Side-chain substitutions in a minibinder against a Pseudomonas acyl carrier protein

The target is a putative acyl carrier protein from Pseudomonas, possibly a single domain of it.

Target sequence: MDKKTTIKHWLVAYIADLVGIDQAEVAQDVPFSTFGLDSAAVIGMTGDLSDWLSTEIDPTVVYEHPTIEALATHAWEASETAAA

The starting design was a 69-residue minibinder: SRDEREIRRARVRLIIAIPVLAEFIEKYPGQEGNPRIRRIGRQVVRFLLSSIENLANTIERVRRREANQ

Predicted complex (target, then binder):
């Protein structure tokens, strides 16, 4: 499983657990607000993601990348740049 | 200019962090024992503190560049 897909799965599991829904119900192409996540929850999630990846991710990127698909792509790119 | 953009980005990050903390405090009262809520709170505080440090570091970096001219 490639790194971007692994990041997407991590985010799906995180959100499913946080809001109490099945992972199959977590759409990857809708804004985080669709799940009732506020800014604090999304910032907290992004911080946990940074820790898991050992990659610094500016949490404000969620305002430009407000879906699982977009955030995972950004996080994957950031992790590749840091490894170089 | 480059220096103005760097300072502006650092300020915007800090300006965003303050209402995020306020939102967390308003929305999650009485849930301090929930491990998930505590973890979110730690990340929000970390975000605020790192935003302050980032702005301070950016200002110092710009001052050093100006001193070298």
């Amino acid at each position: 499983m490639d790194k971007k897909t692994t990041i997407k799965h991590w985010l799906v599991a995180y959100i499913a657990d946080l809001v109490g829904i099945d992972q199959a119900e977590v759409a990857q192409d809708v804004p985080f607000s669709t799940f009732g996540l506020d800014s604090a929850a999304v910032i907290g999630m992004t911080g946990d993601l940074s820790d898991w990846l050992s990659t610094e991710i500016d949490p404000t990127v969620v305002y430009e990348h407000p879906t699982i698909e977009a955030l995972a792509t950004h996080a994957w790119e950031a992790s590749e740049t840091a490894a170089a | 200019s480059r220096d103005e953009r760097e300072i502006r980005r650092a300020r915007v990050r800090l300006i965003i962090a303050i209402p995020v903390l306020a939102e967390f405090i308003e929305k999650y009262p009485g849930q301090e024992g929930n491990p998930r809520i505590r973890r979110i709170g730690r990340q929000v505080v970390r975000f605020l503190l790192s935003s302050i440090e980032n702005l301070a570091n950016t200002i110092e970096r710009v001052r050093r560049r100006e001193a070298n001219q």

The site is mostly helical. An uncharged stretch, including target A40, I43, G44, P59, T60 and Y63, lies among the acidic residues D17, D38, D48, D51 and D58. The binder faced it with its first and second helices, and every substitution below was made in the binder. All structures and binding effects were computed, so however reasonable they look, none is a measurement.

1. The first candidate carried F47→L in the second helix, where the phenyl ring lay against target I43, P59 and T60. It was predicted to bind worse than the starting design and was dropped. No reliable pose emerged, but leucine may have covered this patch less fully than the ring.

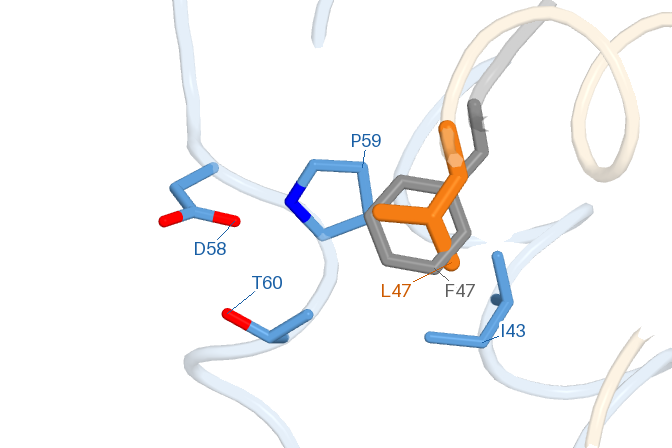
F47→L beside target I43, P59 and T60, with the old side chain gray, the new one orange and target residues blue. Throughout, dashed lines are the polar contacts of just the one model drawn; the discussion ignores those that don't recur across predictions.

2. K27→L replaced a first-helix lysine that formed a salt bridge with target D38, and P29→A changed a loop residue with no stable target contact. The modelled interface improved, making this the current lead. L27 still packed against target D38, while binder E23 no longer did. Either the leucine or a more relaxed loop could have been responsible.

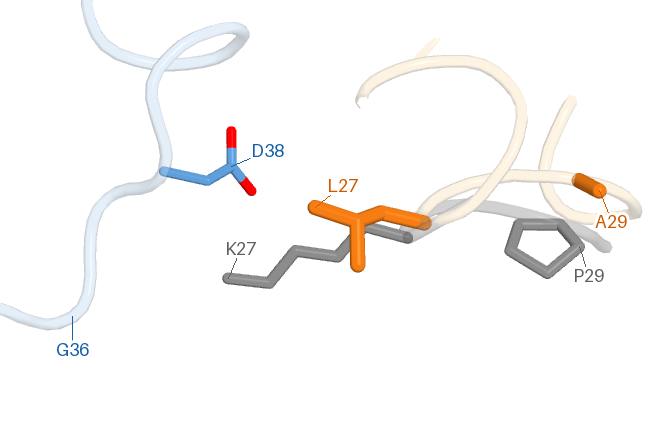
K27→L and P29→A, shown with target G36 and D38.

3. E23→K reversed a charge in the first helix. The glutamate had hydrogen-bonded to the backbone of target S39 and A40, but sat close to the equally negative D38. This candidate was predicted to bind better and became the current lead. K23 lost those hydrogen bonds and packed against target D38 without a salt bridge, so the gain probably came from relieving repulsion.

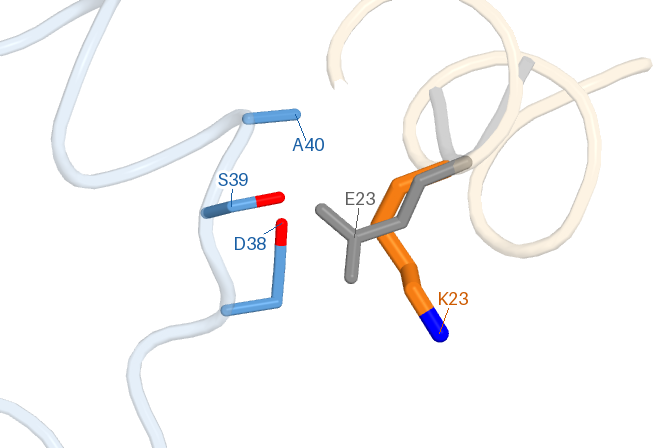
E23→K next to target D38, S39 and A40.

4. L27→D put a carboxylate in place of the leucine resting on target D38. The modelled interface deteriorated sharply, and the leucine was kept. D27 brought negative charge close to target D38, and binder Y28 stopped packing there. Repulsion was again the likely explanation.

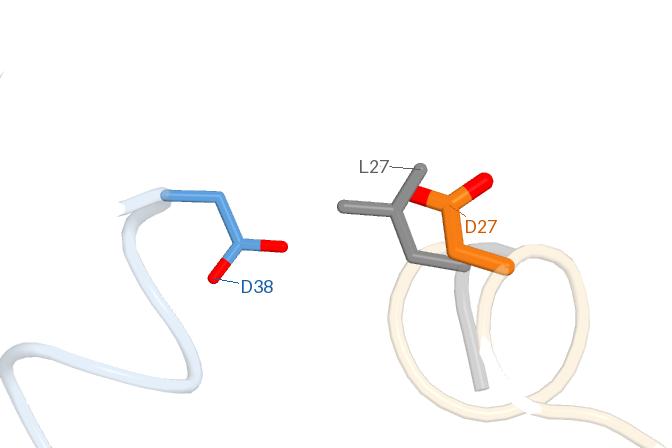
L27→D opposite target D38.

5. K23→E restored the glutamate where lysine had touched target D38, while F24→L shrank the neighbouring side chain on target A40. Predicted binding was much worse, and the complex could not be modelled with confidence. Renewed repulsion probably contributed, though the cost of losing the ring could not be separated from it.

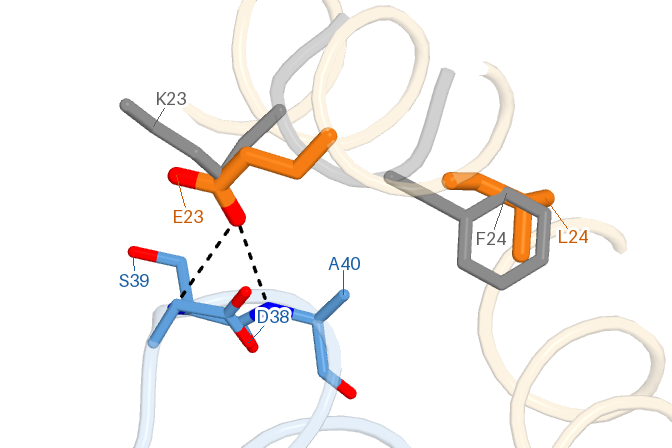
K23→E and F24→L near target D38, S39 and A40.

6. F47→M exchanged the ring on target I43, P59 and T60 for a flexible chain. The candidate was predicted to bind far worse than the current lead. Methionine reached target I43 and P59 but missed T60, suggesting that hydrophobicity alone was insufficient and shape mattered too.

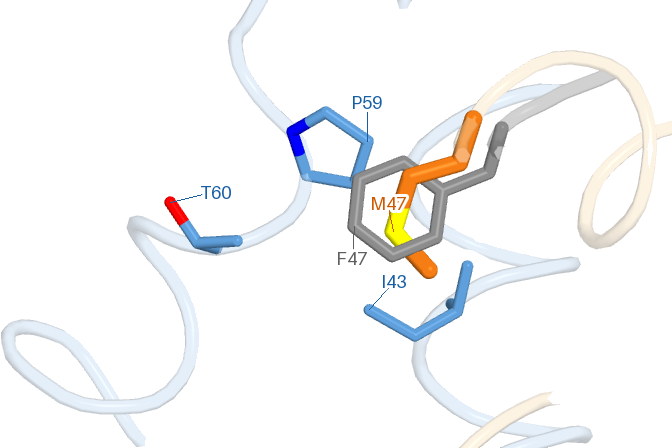
F47→M against target I43, P59 and T60.

7. V20→A trimmed a first-helix valine packed against target S39, A40 and I43. With it came I40→D, in the second helix over target A40 and A41. The modelled interface deteriorated badly, leaving no dependable pose. Burying a carboxylate against a nonpolar surface is usually costly, although the smaller alanine may have shared the blame.

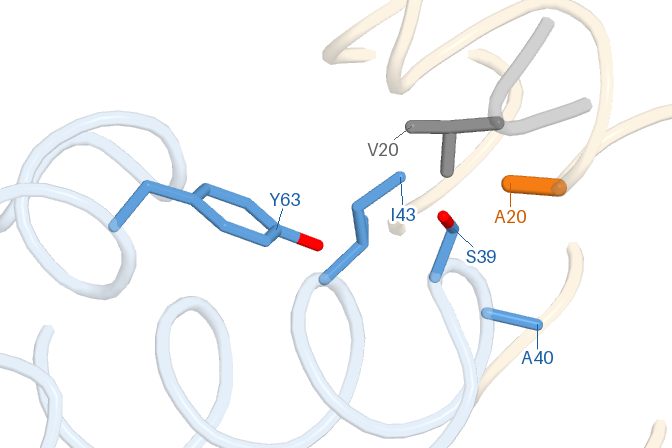
V20→A with target S39, A40, I43 and Y63.

8. R8→E altered a first-helix residue with no persistent target contact, and L27→K returned lysine to the position on target D38. Predicted binding was essentially unchanged, so the current lead stayed. K27 regained its salt bridge, binder R13 paired with target D58, and binder I40 reached target L18. These additions brought no net benefit, unless E8 masked one; position 27 seemed to accept either leucine or lysine.

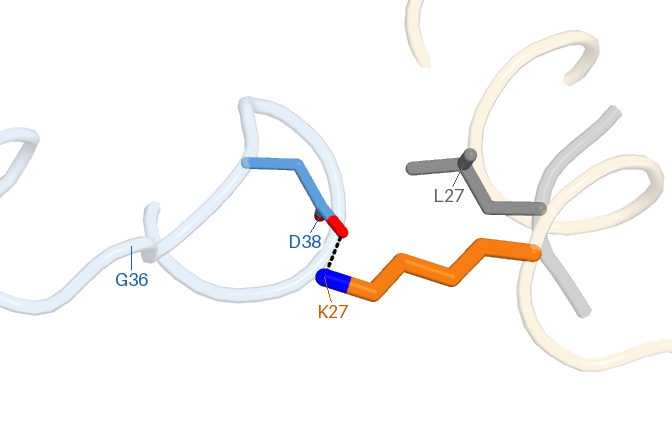
L27→K near target G36 and D38.

9. V20→N made the contact with target S39, A40 and I43 polar, and R46→N removed a second-helix salt bridge to target D51. The pair was predicted to bind much worse, with no well-defined placement. An amide in a nonpolar niche and a lost charge pair were both plausible causes.

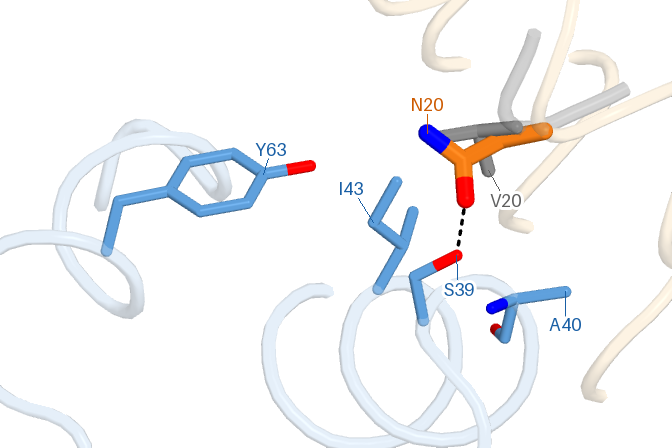
V20→N facing target S39, A40, I43 and Y63.

10. Q43→K replaced a second-helix glutamine that lay across target G44, G47 and D48 and hydrogen-bonded to D48 and D51. Despite the complementary charge, the modelled interface deteriorated severely. The pose was uncertain, but lysine presumably could not reproduce the amide's bonding geometry while lying so close to the target helix.

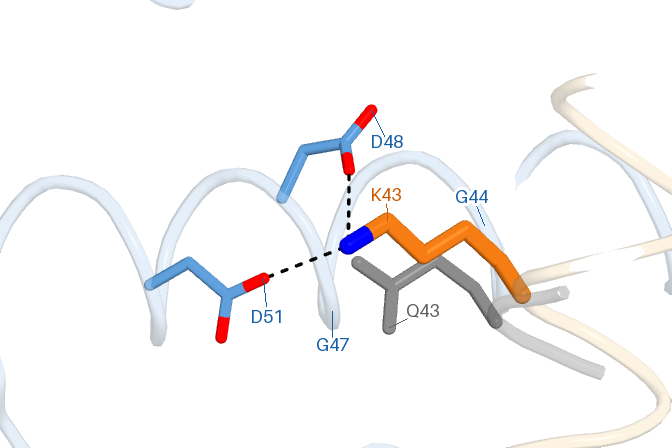
Q43→K over target G44, G47, D48 and D51.

11. K23→R enlarged the basic residue on target D38, and Q43→D replaced the glutamine bonded to target D48 and D51. This candidate was predicted to bind far worse and gave no trustworthy structure. An aspartate facing those carboxylates was the more obvious suspect, though the arginine was not tested alone.

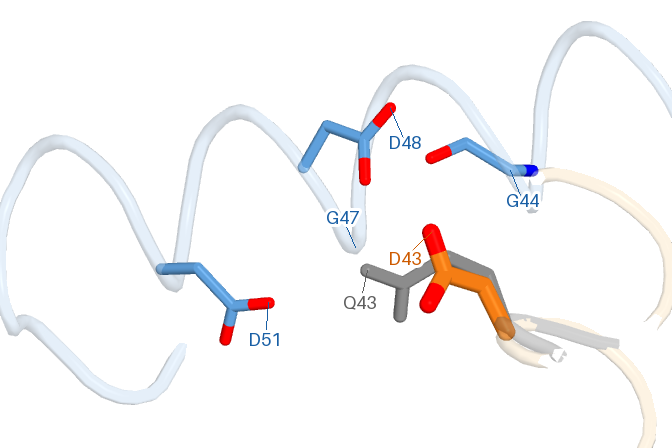
Q43→D laid onto the earlier design's pose, with target G44, G47, D48 and D51.

12. V20→A and F47→L together reduced the side chains on target S39, A40 and I43 and on target I43, P59 and T60, respectively. The modelled interface was about as good as before, and the current lead was retained. A20 only grazed its partners and L47 lost target T60, but binder I40 gained target L18 and binder V44 gained target I43. Slight repacking may have compensated. Leucine alone had hurt the starting design, so its effect apparently depended on its surroundings.

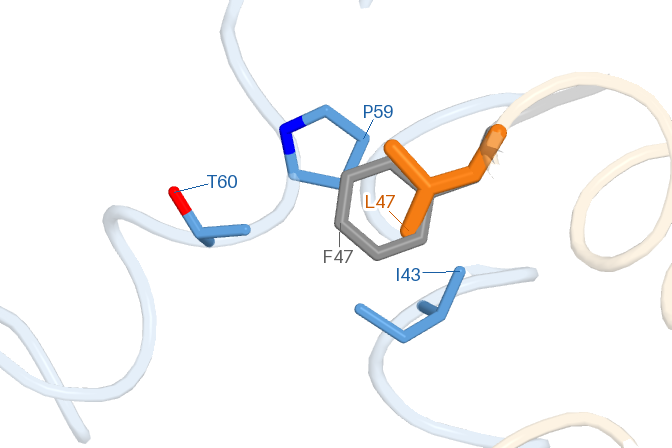
F47→L with target I43, P59 and T60.

13. I16→T shortened a first-helix side chain on target T60 and Y63, while R46→I removed the charge paired with target D51. A large deterioration of the modelled interface followed, and the binder's position was unresolved. Nonpolar packing and a salt bridge were probably both sacrificed, in unknown proportion.

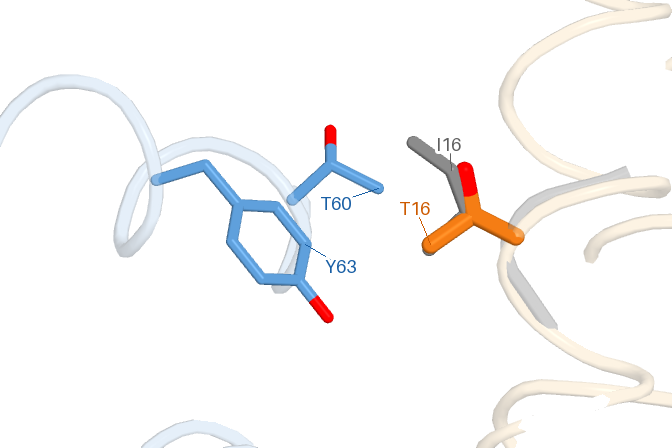
I16→T beside target T60 and Y63.

14. R13→K changed a first-helix arginine that only brushed target D58, P59 and T60, and V20→Y put a ring where valine met target S39, A40 and I43. The candidate was predicted to bind much worse. There was no convincing pose to inspect, but crowding by tyrosine seemed likelier than harm from the conservative lysine.

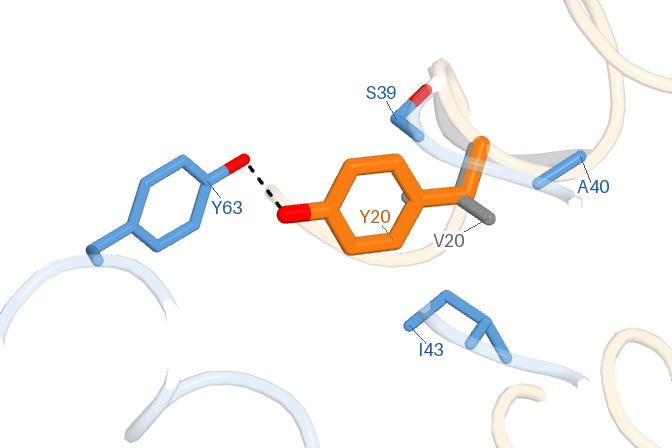
V20→Y at target S39, A40, I43 and Y63.

15. V20→I added a carbon against target S39, A40 and I43, and F47→H placed a polar ring where phenylalanine covered target I43, P59 and T60. The modelled interface deteriorated greatly, with no settled arrangement. Histidine may have suited the nonpolar patch poorly, or isoleucine may already have been too large.

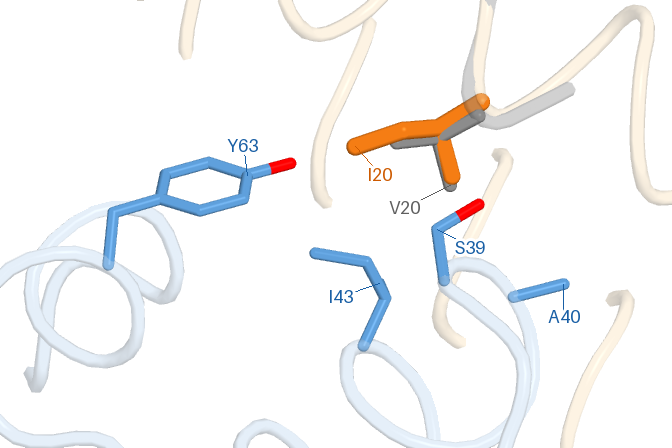
V20→I alongside target S39, A40, I43 and Y63.

16. R39→L removed a second-helix salt bridge to target D48, and F47→M again replaced the ring on target I43, P59 and T60. Predicted binding was far worse, and no reliable complex formed in the model. Methionine had been very damaging by itself, so little could be inferred about position 39.

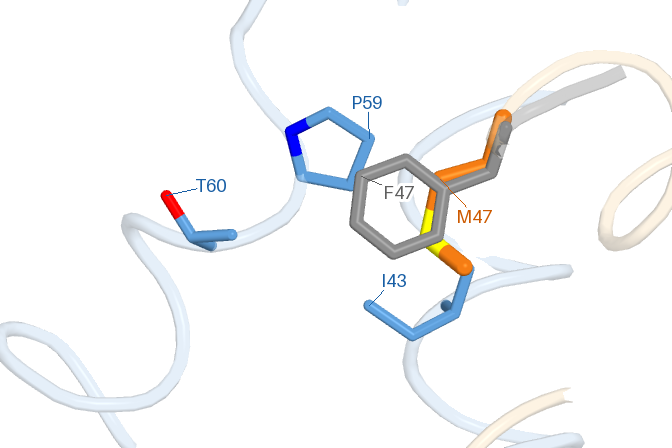
F47→M laid onto the earlier design's pose, with target I43, P59 and T60.

17. Q43→L substituted a nonpolar side chain for the glutamine that crossed target G44 and G47 and bonded to D48 and D51. It was predicted to bind much worse and lacked a clear pose. Leucine cannot donate hydrogen bonds; taken with the lysine result, this suggested a need for the amide itself.

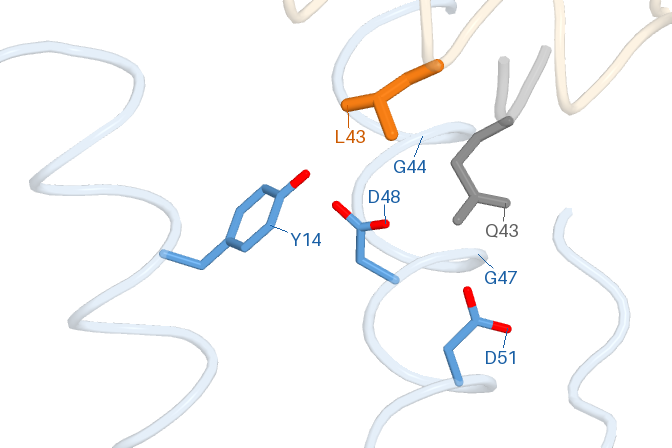
Q43→L among target Y14, G44, G47, D48 and D51.

18. V20→L enlarged the residue on target S39, A40 and I43, and Q43→L again removed the amide bonded to target D48 and D51. The modelled interface deteriorated steeply, without a credible placement. Losing the glutamine was enough to account for this, so L20 evidently offered no rescue.

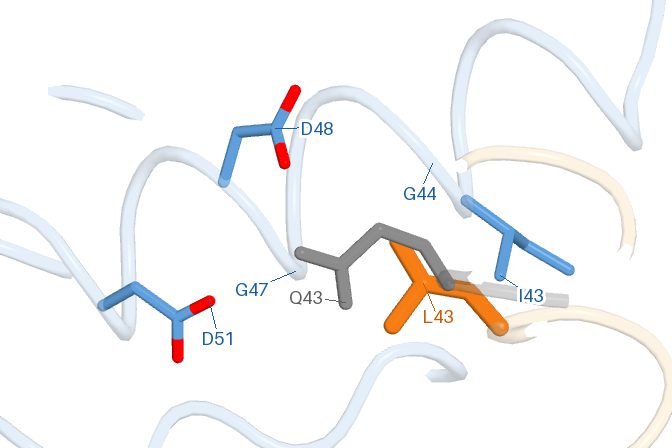
Q43→L with target I43, G44, G47, D48 and D51.

19. R39→S shortened the arginine paired with target D48, and E66→R reversed a second-helix charge that made no lasting target contact. The candidate was predicted to bind better and became the current lead. Binder S39 hydrogen-bonded to target D48. Elsewhere, binder R13 paired with target D58, R36 packed on target Y14 and I40 on target L18, while I16 lost target T60. Serine may have let the helix settle, or removing a negative charge may have suited this acidic target; the substitutions were not separated.

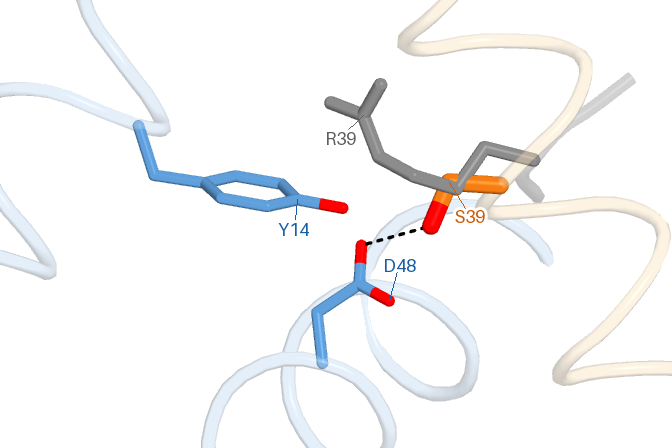
R39→S near target Y14 and D48.

That candidate was the best overall. It carried E23→K, K27→L, P29→A, R39→S and E66→R, had a confidently modelled interface, and was predicted to bind far better than the starting design.

Final sequence: SRDEREIRRARVRLIIAIPVLAKFIELYAGQEGNPRIRSIGRQVVRFLLSSIENLANTIERVRRRRANQ

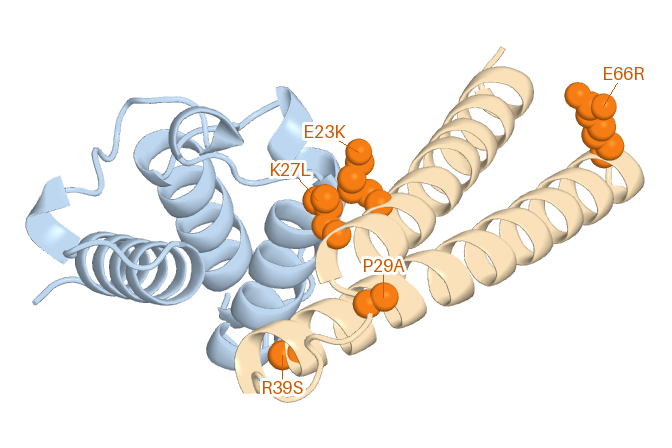
The final complex, with the target pale blue, the binder pale orange and side chains that differ from the start as orange spheres.

The predictions favored a fitted nonpolar centre: binder F47 on target I43, P59 and T60, and a small residue, V20, on target S39, A40 and I43. Binder I16, F24, I40 and V44 completed this surface. Methionine at 47 was costly, and leucine was tolerated only in a later design alongside A20. Larger or polar residues at 20 always fared badly, though each came with another substitution.

Around that centre, the models favored glutamine at binder position 43, bonded to target D48 and D51; neither lysine nor leucine could replace it. Binder R13, R36 and R46 paired with target D58, D17 and D51, respectively, although their individual worth was not isolated, and serine sufficed at 39. Opposite target D38, the predictions favored lysine at binder position 23 and leucine or lysine at 27, with Y28 supplying a hydrogen bond. The clearest things to avoid were a carboxylate beside target D38 and the loss of the binder's Q43 amide.